The target was an L,D-transpeptidase from Verrucomicrobiota.

Target sequence: MVILTGAAACLALASCSTTSAPAPKGRELRVSVADQKMALYENGAPLRVYKVSTSKFGVGDSPASNCTPLGKMRVAKKIGNGLPPGMVFKSRRPTGEILRPNAAGRDPVVTRILWLDGTEPKTRNAYRRFIYIHGTPEERNIGQPASYGCIRMRSMDVIDLYNQVAEGIPVVVDKGKLPAEARRKPEYVYVAPPAPVSPLKHAPASASPAAKTSGETQLASAKTVPAATKPRRG

Starting nanobody, numbered sequentially along the chain: QVQLQESGGGLVQPGGSLRLSCAASGDVFSIFTMGWYRQSPGKQRELVATILNNGNTYHVYSVKGRFTISRENAKNAWYLQMNSLKPEDTGVYYCHAVDFRFRDSWGQGTQVTVSS

Folding the sequences together gives this model.
């Protein structure tokens, strides 16, 4: 019997996703209830502007109010790194189900969770009220107050945001409009990469690359188009 | 459309290792997320691991530290390295892809059996 086998549980813990990249310095989030927009700032300048939806019940932090907290918070936890868009969460755990935007009948938390914690008295309940910035399948209503307290985003937008911010980043929710410089910046819009021109369908008919492990035939198809153009969002 | 084909399943003893491979063909440039699910007898299909086109990964808690998803973009392929296999890992493993329009595609499945 090897007492060191208890280390197997430690090894599982050691592989936890604590390896997130460090936060880019000088970034913060500013949410405007009036504009239903959120600006990502870096060193005092807007880097991104996103459409959002805040609570349809208004602002406040009272327990059970269903309001979006007004004031200073921070991103306390990030959940969903590596998951596909539309991944349904239940109790902050991925379920494995993909839900397409605007599917009828359900409005679960999808895609990413950025869990907010208050950093001043008037926001002190945010964390225990489970106030998130998160994806929603109800994308047709983004840009209008439509939530029950959380800040909701389109799935592709919240993926971009998630890749741009780290835990600890300040978040301020304000009733007024965004500052003028953020209001002049075009909204972030995910643009899918264009389909490549198909010279012969999809490269030579050696389309069974998984049957071979030859790395030098690594086809640029996955490296040159989607990955290279998409990281701008992340 | 994206077509997916798994390989690498088989019979292995507890504590052993297997490497699953998934090859994608067709409209592979639309793929945003690649992954693996599994279905054990009498249970629903469950998520195992995913990897984004930027390399970020997710592994469910029950396989963390034992399984590793990886990808080889040049081959439009992704892999699941499964170490320290347990009988409860027995099931049919499906590769899975999600495109930027949230459409998902599935392979046919490959059987993994962990038995002494």
């Amino acid at each position: 019997m090897v007492i060191l086998t208890g280390a197997a549980a430690c090894l599982a813990l050691a592989s936890c996703s604590t390896t997130s990249a460090p936060a880019p310095k000088g970034r913060e989030l500013r949410v405007s209830v009036a504009d239903q927009k959120m600006a990502l700032y870096e060193n005092g300048a807007p880097l991104r502007v996103y459409k959002v939806s805040t609570s349809k019940f208004g602002v406040g932090d009272s327990p059970a109010s269903n309001c979006t907290p007004l004031g200073k918070m921070r991103v306390a936890k990030k959940i969903g790194n590596g998951l596909p868009p539309g991944m349904v969460f239940k109790s902050r755990r991925p379920t494995g189900e993909i839900l397409r935007p605007n599917a009828a009948g359900r409005d679960p938390v999808v895609t990413r969770i950025l869990w907010l914690d208050g950093t001043e008295p008037k926001t002190r309940n945010a964390y225990r009220r489970f106030i998130y910035i998160h994806g929603t399948p109800e994308e047709r209503n983004i840009g209008q107050p439509a939530s029950y307290g959380c800040i909701r985003m389109r799935s592709m937008d919240v993926i971009d945001l998630y890749n741009q911010v780290a835990e600890g980043i300040p978040v301020v929710v304000d009733k007024g409009k965004l500052p003028a410089e953020a209001r002049r910046k075009p909204e972030y819009v995910y643009v899918a990469p264009p389909a490549p021109v198909s010279p012969l369908k999809h490269a030579p008919a050696s389309a069974s690359p998984a049957a071979k492990t030859s790395g030098e035939t690594q086809l640029a198809s996955a490296k040159t188009v989607p990955a290279a153009t998409k990281p701008r969002r992340g | 459309q994206v077509q997916l084909q798994e390989s690498g399943g088989g019979l292995v003893q507890p504590g052993g290792s297997l490497r699953l491979s998934c090859a994608a063909s067709g409209d592979v440039f639309s793929i945003f997320t690649m992954g693996w699910y599994r279905q054990s007898p009498g249970k629903q299909r469950e998520l195992v691991a995913t990897i984004l086109n930027n390399g970020n990964t997710y592994h469910v808690y029950s396989v963390k530290g034992r399984f590793t998803i990886s990808r080889e973009n040049a081959k439009n392929a992704w892999y699941l390295q499964m170490n320290s296999l347990k009988p409860e890992d027995t099931g049919v493993y499906y590769c899975h892809a999600v495109d930027f329009r949230f459409r998902d595609s599935w392979g046919q499945g490959t059987q993994v059996t962990v038995s002494s």

Nothing was tested experimentally: all structures and effects on binding were computed predictions.

## Round 1: positions 29 and 58

The predicted effect of p.Phe29His + p.Tyr58Lys on the starting nanobody was negative. His29 kept contact with target Pro196 and added Ala195, but the pose changed. Tyr58 had rested against target Gly82, Leu83 and Pro94, whereas lysine only grazed Asn81 and Gly82, suggesting that a flexible, charged chain replaced the ring poorly.

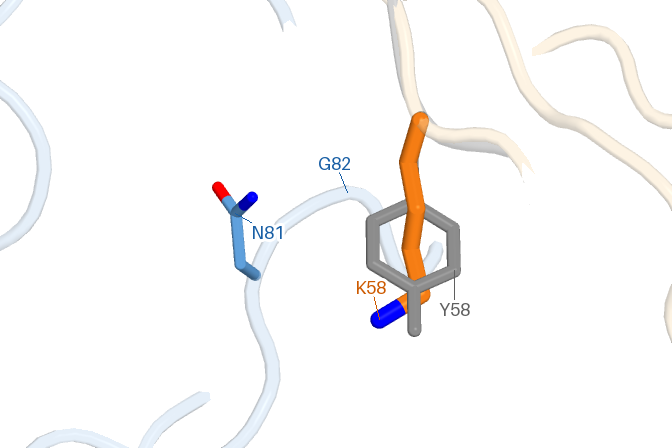
Mutation p.Tyr58Lys near target Asn81 and Gly82 (blue), old side chain gray and new orange, with the old binder superimposed on the new pose. Here and below, any dashes link polar atoms that lie close in one sampled model; a bond that most other predictions lack is treated as absent in the text.

## Round 2: positions 33 and 53

Introducing p.Thr33Leu + p.Asn53Val had a strongly negative predicted effect. Thr33 had lain against target Pro84, while Asn53 had no stable partner. Leucine may have crowded the proline, but the variant could not be placed reliably.

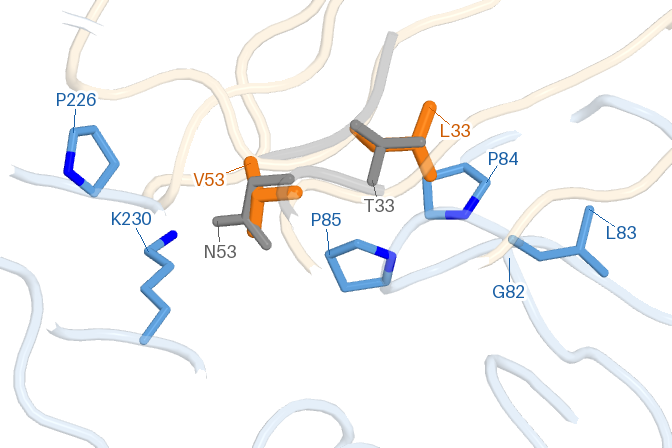
Mutations p.Thr33Leu + p.Asn53Val, superimposed on the earlier pose, near target Gly82 to Pro85.

## Round 3: positions 56 and 102

For p.Asn56Asp + p.Phe102Ile, the predicted effect was strongly negative. Asn56 had hydrogen-bonded to target Asn81, and Phe102 had contacted target Pro85, Gly86, Arg100, Pro101 and Ser155. No dependable pose emerged, and either the added charge or the lost ring could have been responsible.

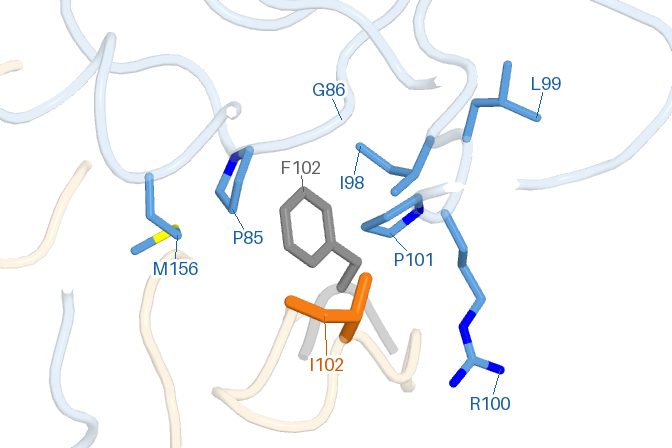
Mutation p.Phe102Ile, superimposed on the earlier pose, near target Pro85, Gly86, Arg100 and Pro101.

## Round 4: positions 100 and 101

The pair p.Phe100Trp + p.Arg101Pro gave a negative predicted effect. Phe100 had met target Tyr190 and Ala192; in a different pose, the larger tryptophan left Tyr190 and lay along Ala192 to Ala195. Binder residue 101 exchanged a marginal contact with target Arg100 for one with Ala192, and proline may also have constrained CDR3.

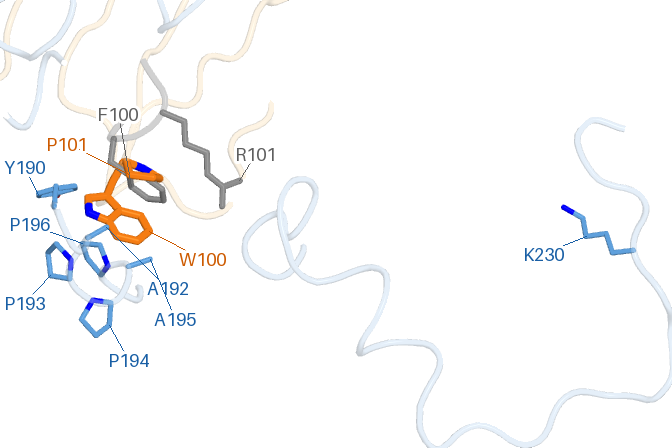
Mutations p.Phe100Trp + p.Arg101Pro beside target Tyr190 and Ala192 to Pro196.

## Round 5: positions 51 and 100

With p.Ile51Tyr + p.Phe100Tyr, the predicted effect was strongly negative. Ile51 had only brushed target Gly82, while Phe100 had engaged target Tyr190 and Ala192. Without a reliable pose, the contacts could not explain the loss.

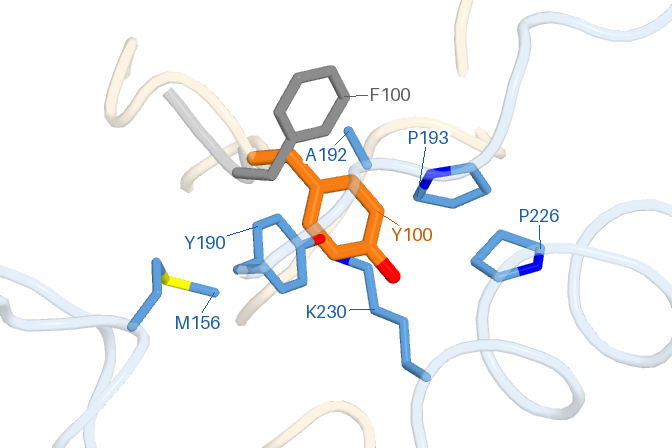
Mutation p.Phe100Tyr, superimposed on the earlier pose, near target Tyr190, Ala192 and Pro193.

## Round 6: positions 100 and 104

A negative predicted effect followed p.Phe100Ile + p.Asp104Tyr. Ile100 retained target Tyr190 and Ala192, and Tyr104 met target Ile98 and Leu219, where aspartate had merely grazed Ile98. However, the pose moved, separating binder Leu47 from target Pro94 and binder Val98 from target Pro84 and Ile98. These hydrophobic losses plausibly outweighed the gain.

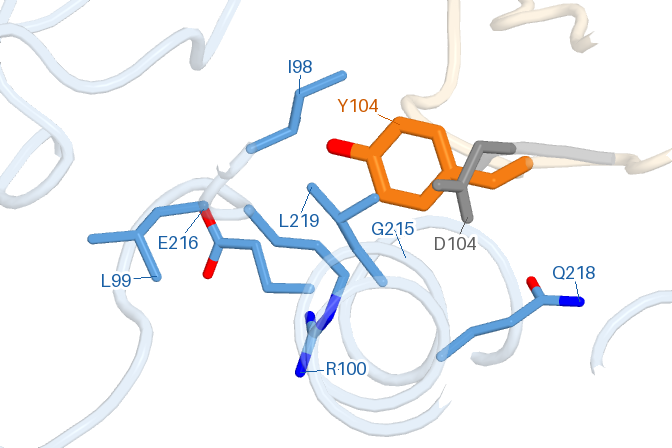
Mutation p.Asp104Tyr near target Ile98 and Leu219, with the old binder superimposed on the new pose.

## Round 7: positions 101 and 104

Applied to the still unchanged starting design, p.Arg101Ser + p.Asp104Gln had a positive predicted effect. Ser101, like the arginine, hardly reached target Arg100, but Gln104 settled against target Ile98. A longer, neutral chain probably suited that nonpolar residue better than aspartate, although neither mutation was isolated. The pose adjusted, parting binder Val98 from target Ile98 and bringing binder Arg103 near the similarly charged target Arg100. This variant became the best design so far.

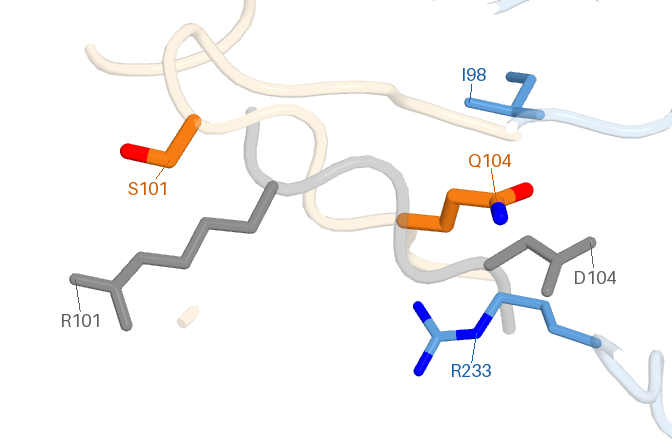
Mutations p.Arg101Ser + p.Asp104Gln with target Ile98 and Arg233.

## Round 8: positions 54 and 101

Adding p.Asn54Tyr + p.Ser101Tyr was about neutral in predicted effect, and neither mutation was kept. Asn54 had skimmed target Asn163, and Ser101 target Arg100. Tyr54 additionally reached target Ile159 and Tyr190, and Tyr101 target Ala220, but every contact remained glancing, so the rings apparently buried little surface.

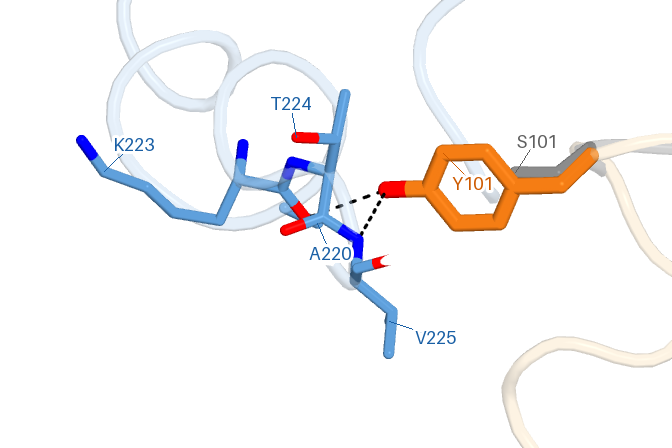
Mutation p.Ser101Tyr near target Ala220 and Lys223, with the old binder superimposed on the new pose.

## Round 9: positions 52 and 102

The predicted effect of p.Leu52Val + p.Phe102Trp was negligible, leaving the best design so far unchanged. Val52 preserved leucine's contact with target Gly82. Trp102 kept most of phenylalanine's target partners, traded Met156 for Leu99 and formed a backbone hydrogen bond to Arg100. Binder Arg103 also moved away from that arginine. The site seemed to accept a larger ring without rewarding it.

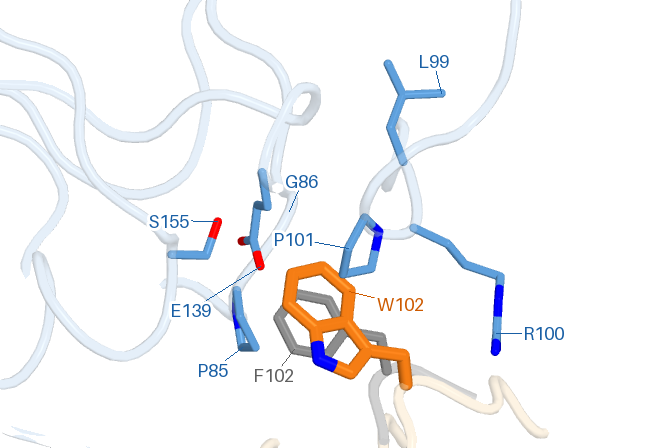
Mutation p.Phe102Trp near target Pro85, Leu99 and Arg100, with the old binder superimposed on the new pose.

## Round 10: positions 29 and 96

Combining p.Phe29Trp + p.His96Phe left the prediction essentially unchanged, and the pair was dropped. Trp29 added target Ala195 to the existing Pro196 contact, while Phe96, like histidine, scarcely met target Ile98. The extra nonpolar surface appeared to contribute little.

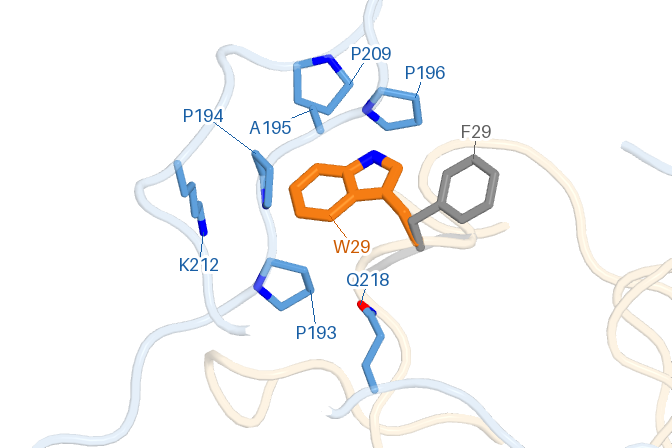
Mutation p.Phe29Trp near target Ala195 and Pro196, with the old binder superimposed on the new pose.

## Round 11: positions 50 and 100

For p.Thr50Met + p.Phe100Met, a strongly negative effect was predicted. In a changed pose, Met50 kept target Pro84 and gained Met87 but, lacking a hydroxyl, lost threonine's hydrogen bond to the target Gly82 backbone. Of Phe100's target partners, Tyr190, Ala192 and Pro193, methionine retained only the last. Either loss could have mattered.

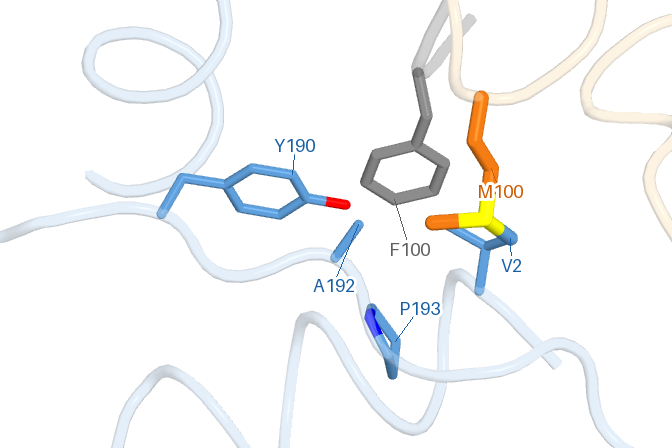
Mutation p.Phe100Met with target Tyr190, Ala192 and Pro193.

## Round 12: positions 100 and 103

The pair p.Phe100Tyr + p.Arg103Gln had a roughly neutral predicted effect and was not retained. Tyr100 held target Tyr190 and Ala192 but not Pro193, while Gln103 removed a positive charge beside target Arg100. A loss and a gain may have cancelled. The tolerance of tyrosine here pointed to p.Ile51Tyr as the likelier problem in round 5, although the backgrounds differed.

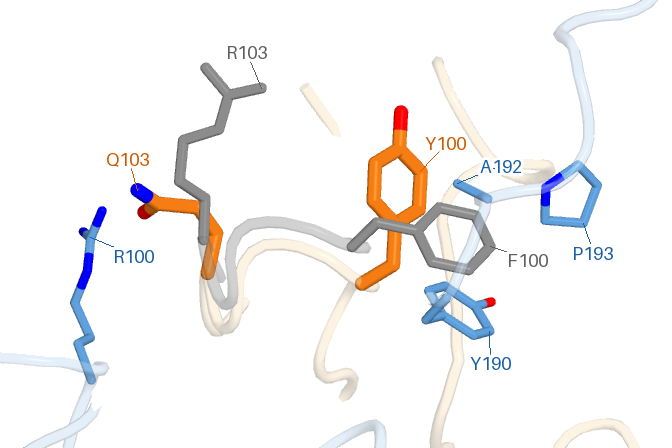
Mutations p.Phe100Tyr + p.Arg103Gln with target Arg100, Tyr190, Ala192 and Pro193.

## Round 13: positions 33 and 56

With p.Thr33Ser + p.Asn56Ser, the predicted effect was positive. Ser33 stayed against target Pro84, whereas Ser56 gave up the hydrogen bond to target Asn81 and only brushed it and Gly82. These contacts did not explain the gain, though smaller side chains may have eased the accompanying shift in pose. Both mutations joined the best design so far.

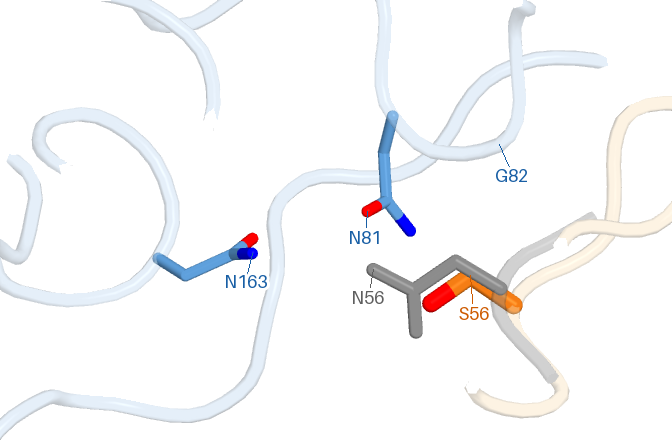
Mutation p.Asn56Ser with target Asn81, Gly82 and Asn163.

## Round 14: positions 98 and 104

Introducing p.Val98Thr + p.Gln104Asn produced a negative predicted effect. In the best design so far, binder Val98 lay against target Pro84 and Ile98, and Gln104 against that same isoleucine. All these contacts became marginal, suggesting that polar threonine and shorter asparagine covered this hydrophobic patch less well.

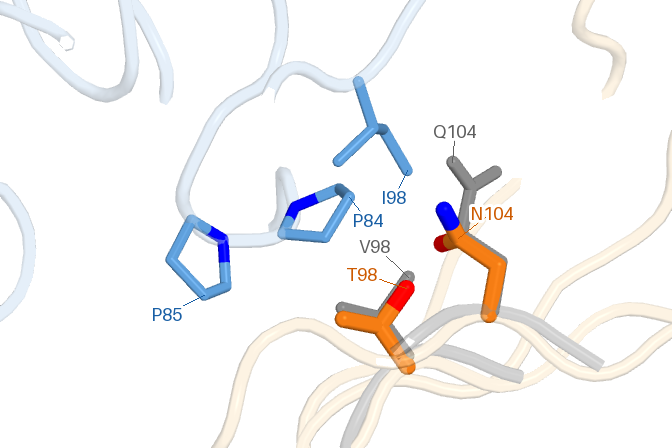
Mutations p.Val98Thr + p.Gln104Asn with target Pro84, Pro85 and Ile98.

## Round 15: positions 50 and 54

The predicted effect of p.Thr50Asp + p.Asn54Ala was strongly negative. Asp50 remained against target Pro84 but lost the hydrogen bond to the Gly82 backbone, while Ala54 lost only a faint contact with target Asn163. The missing bond and a charge beside proline offered the likelier explanation, though neither mutation was tested alone.

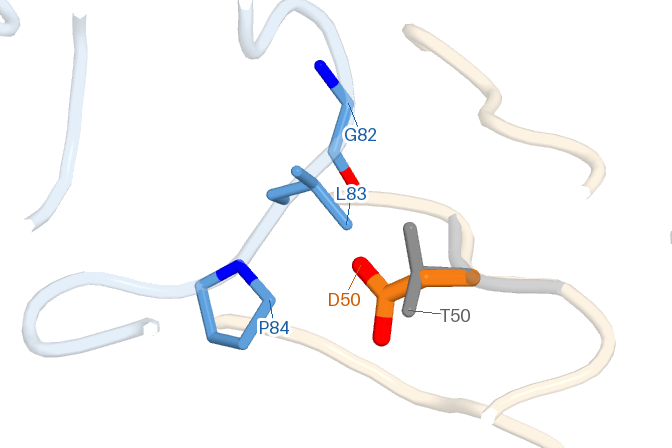
Mutation p.Thr50Asp near target Gly82, Leu83 and Pro84, with the old binder superimposed on the new pose.

## What the predictions favored

The best design overall came from round 13, carried p.Thr33Ser + p.Asn56Ser + p.Arg101Ser + p.Asp104Gln, and was predicted to be far better than the start, with a confidently modelled interface.

Final sequence: QVQLQESGGGLVQPGGSLRLSCAASGDVFSIFSMGWYRQSPGKQRELVATILNNGSTYHVYSVKGRFTISRENAKNAWYLQMNSLKPEDTGVYYCHAVDFSFRQSWGQGTQVTVSS

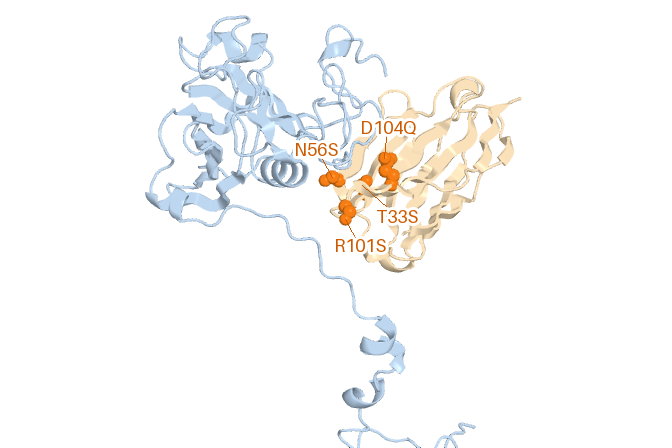
The final complex, with the target pale blue, the binder pale orange and the mutated side chains as orange spheres.

The predictions favored a binder that covered the target's proline-rich loops with aromatic and aliphatic side chains. Rings were favored at binder positions 58 (against target Gly82, Leu83 and Pro94), 100 (target Tyr190, Ala192 and Pro193) and 102 (around target Pro85 and Pro101). Binder Phe29, Phe32, Leu47, Leu52 and Val98 supplied further nonpolar contact, while Tyr37 and Thr50 hydrogen-bonded to the target backbone at Gly96 and Gly82, respectively.

Around this core, the preferred binder residues were uncharged and polar: serine at 33, 56 and 101, and glutamine at 104, long enough to reach target Ile98. Enlarging peripheral side chains brought no predicted gain. Because mutations came in pairs, the cautions remained inferences, but the predictions disfavored replacing binder Thr50, adding bulk at 33 or 51, making 98 polar, and removing the rings at 58, 100 or 102.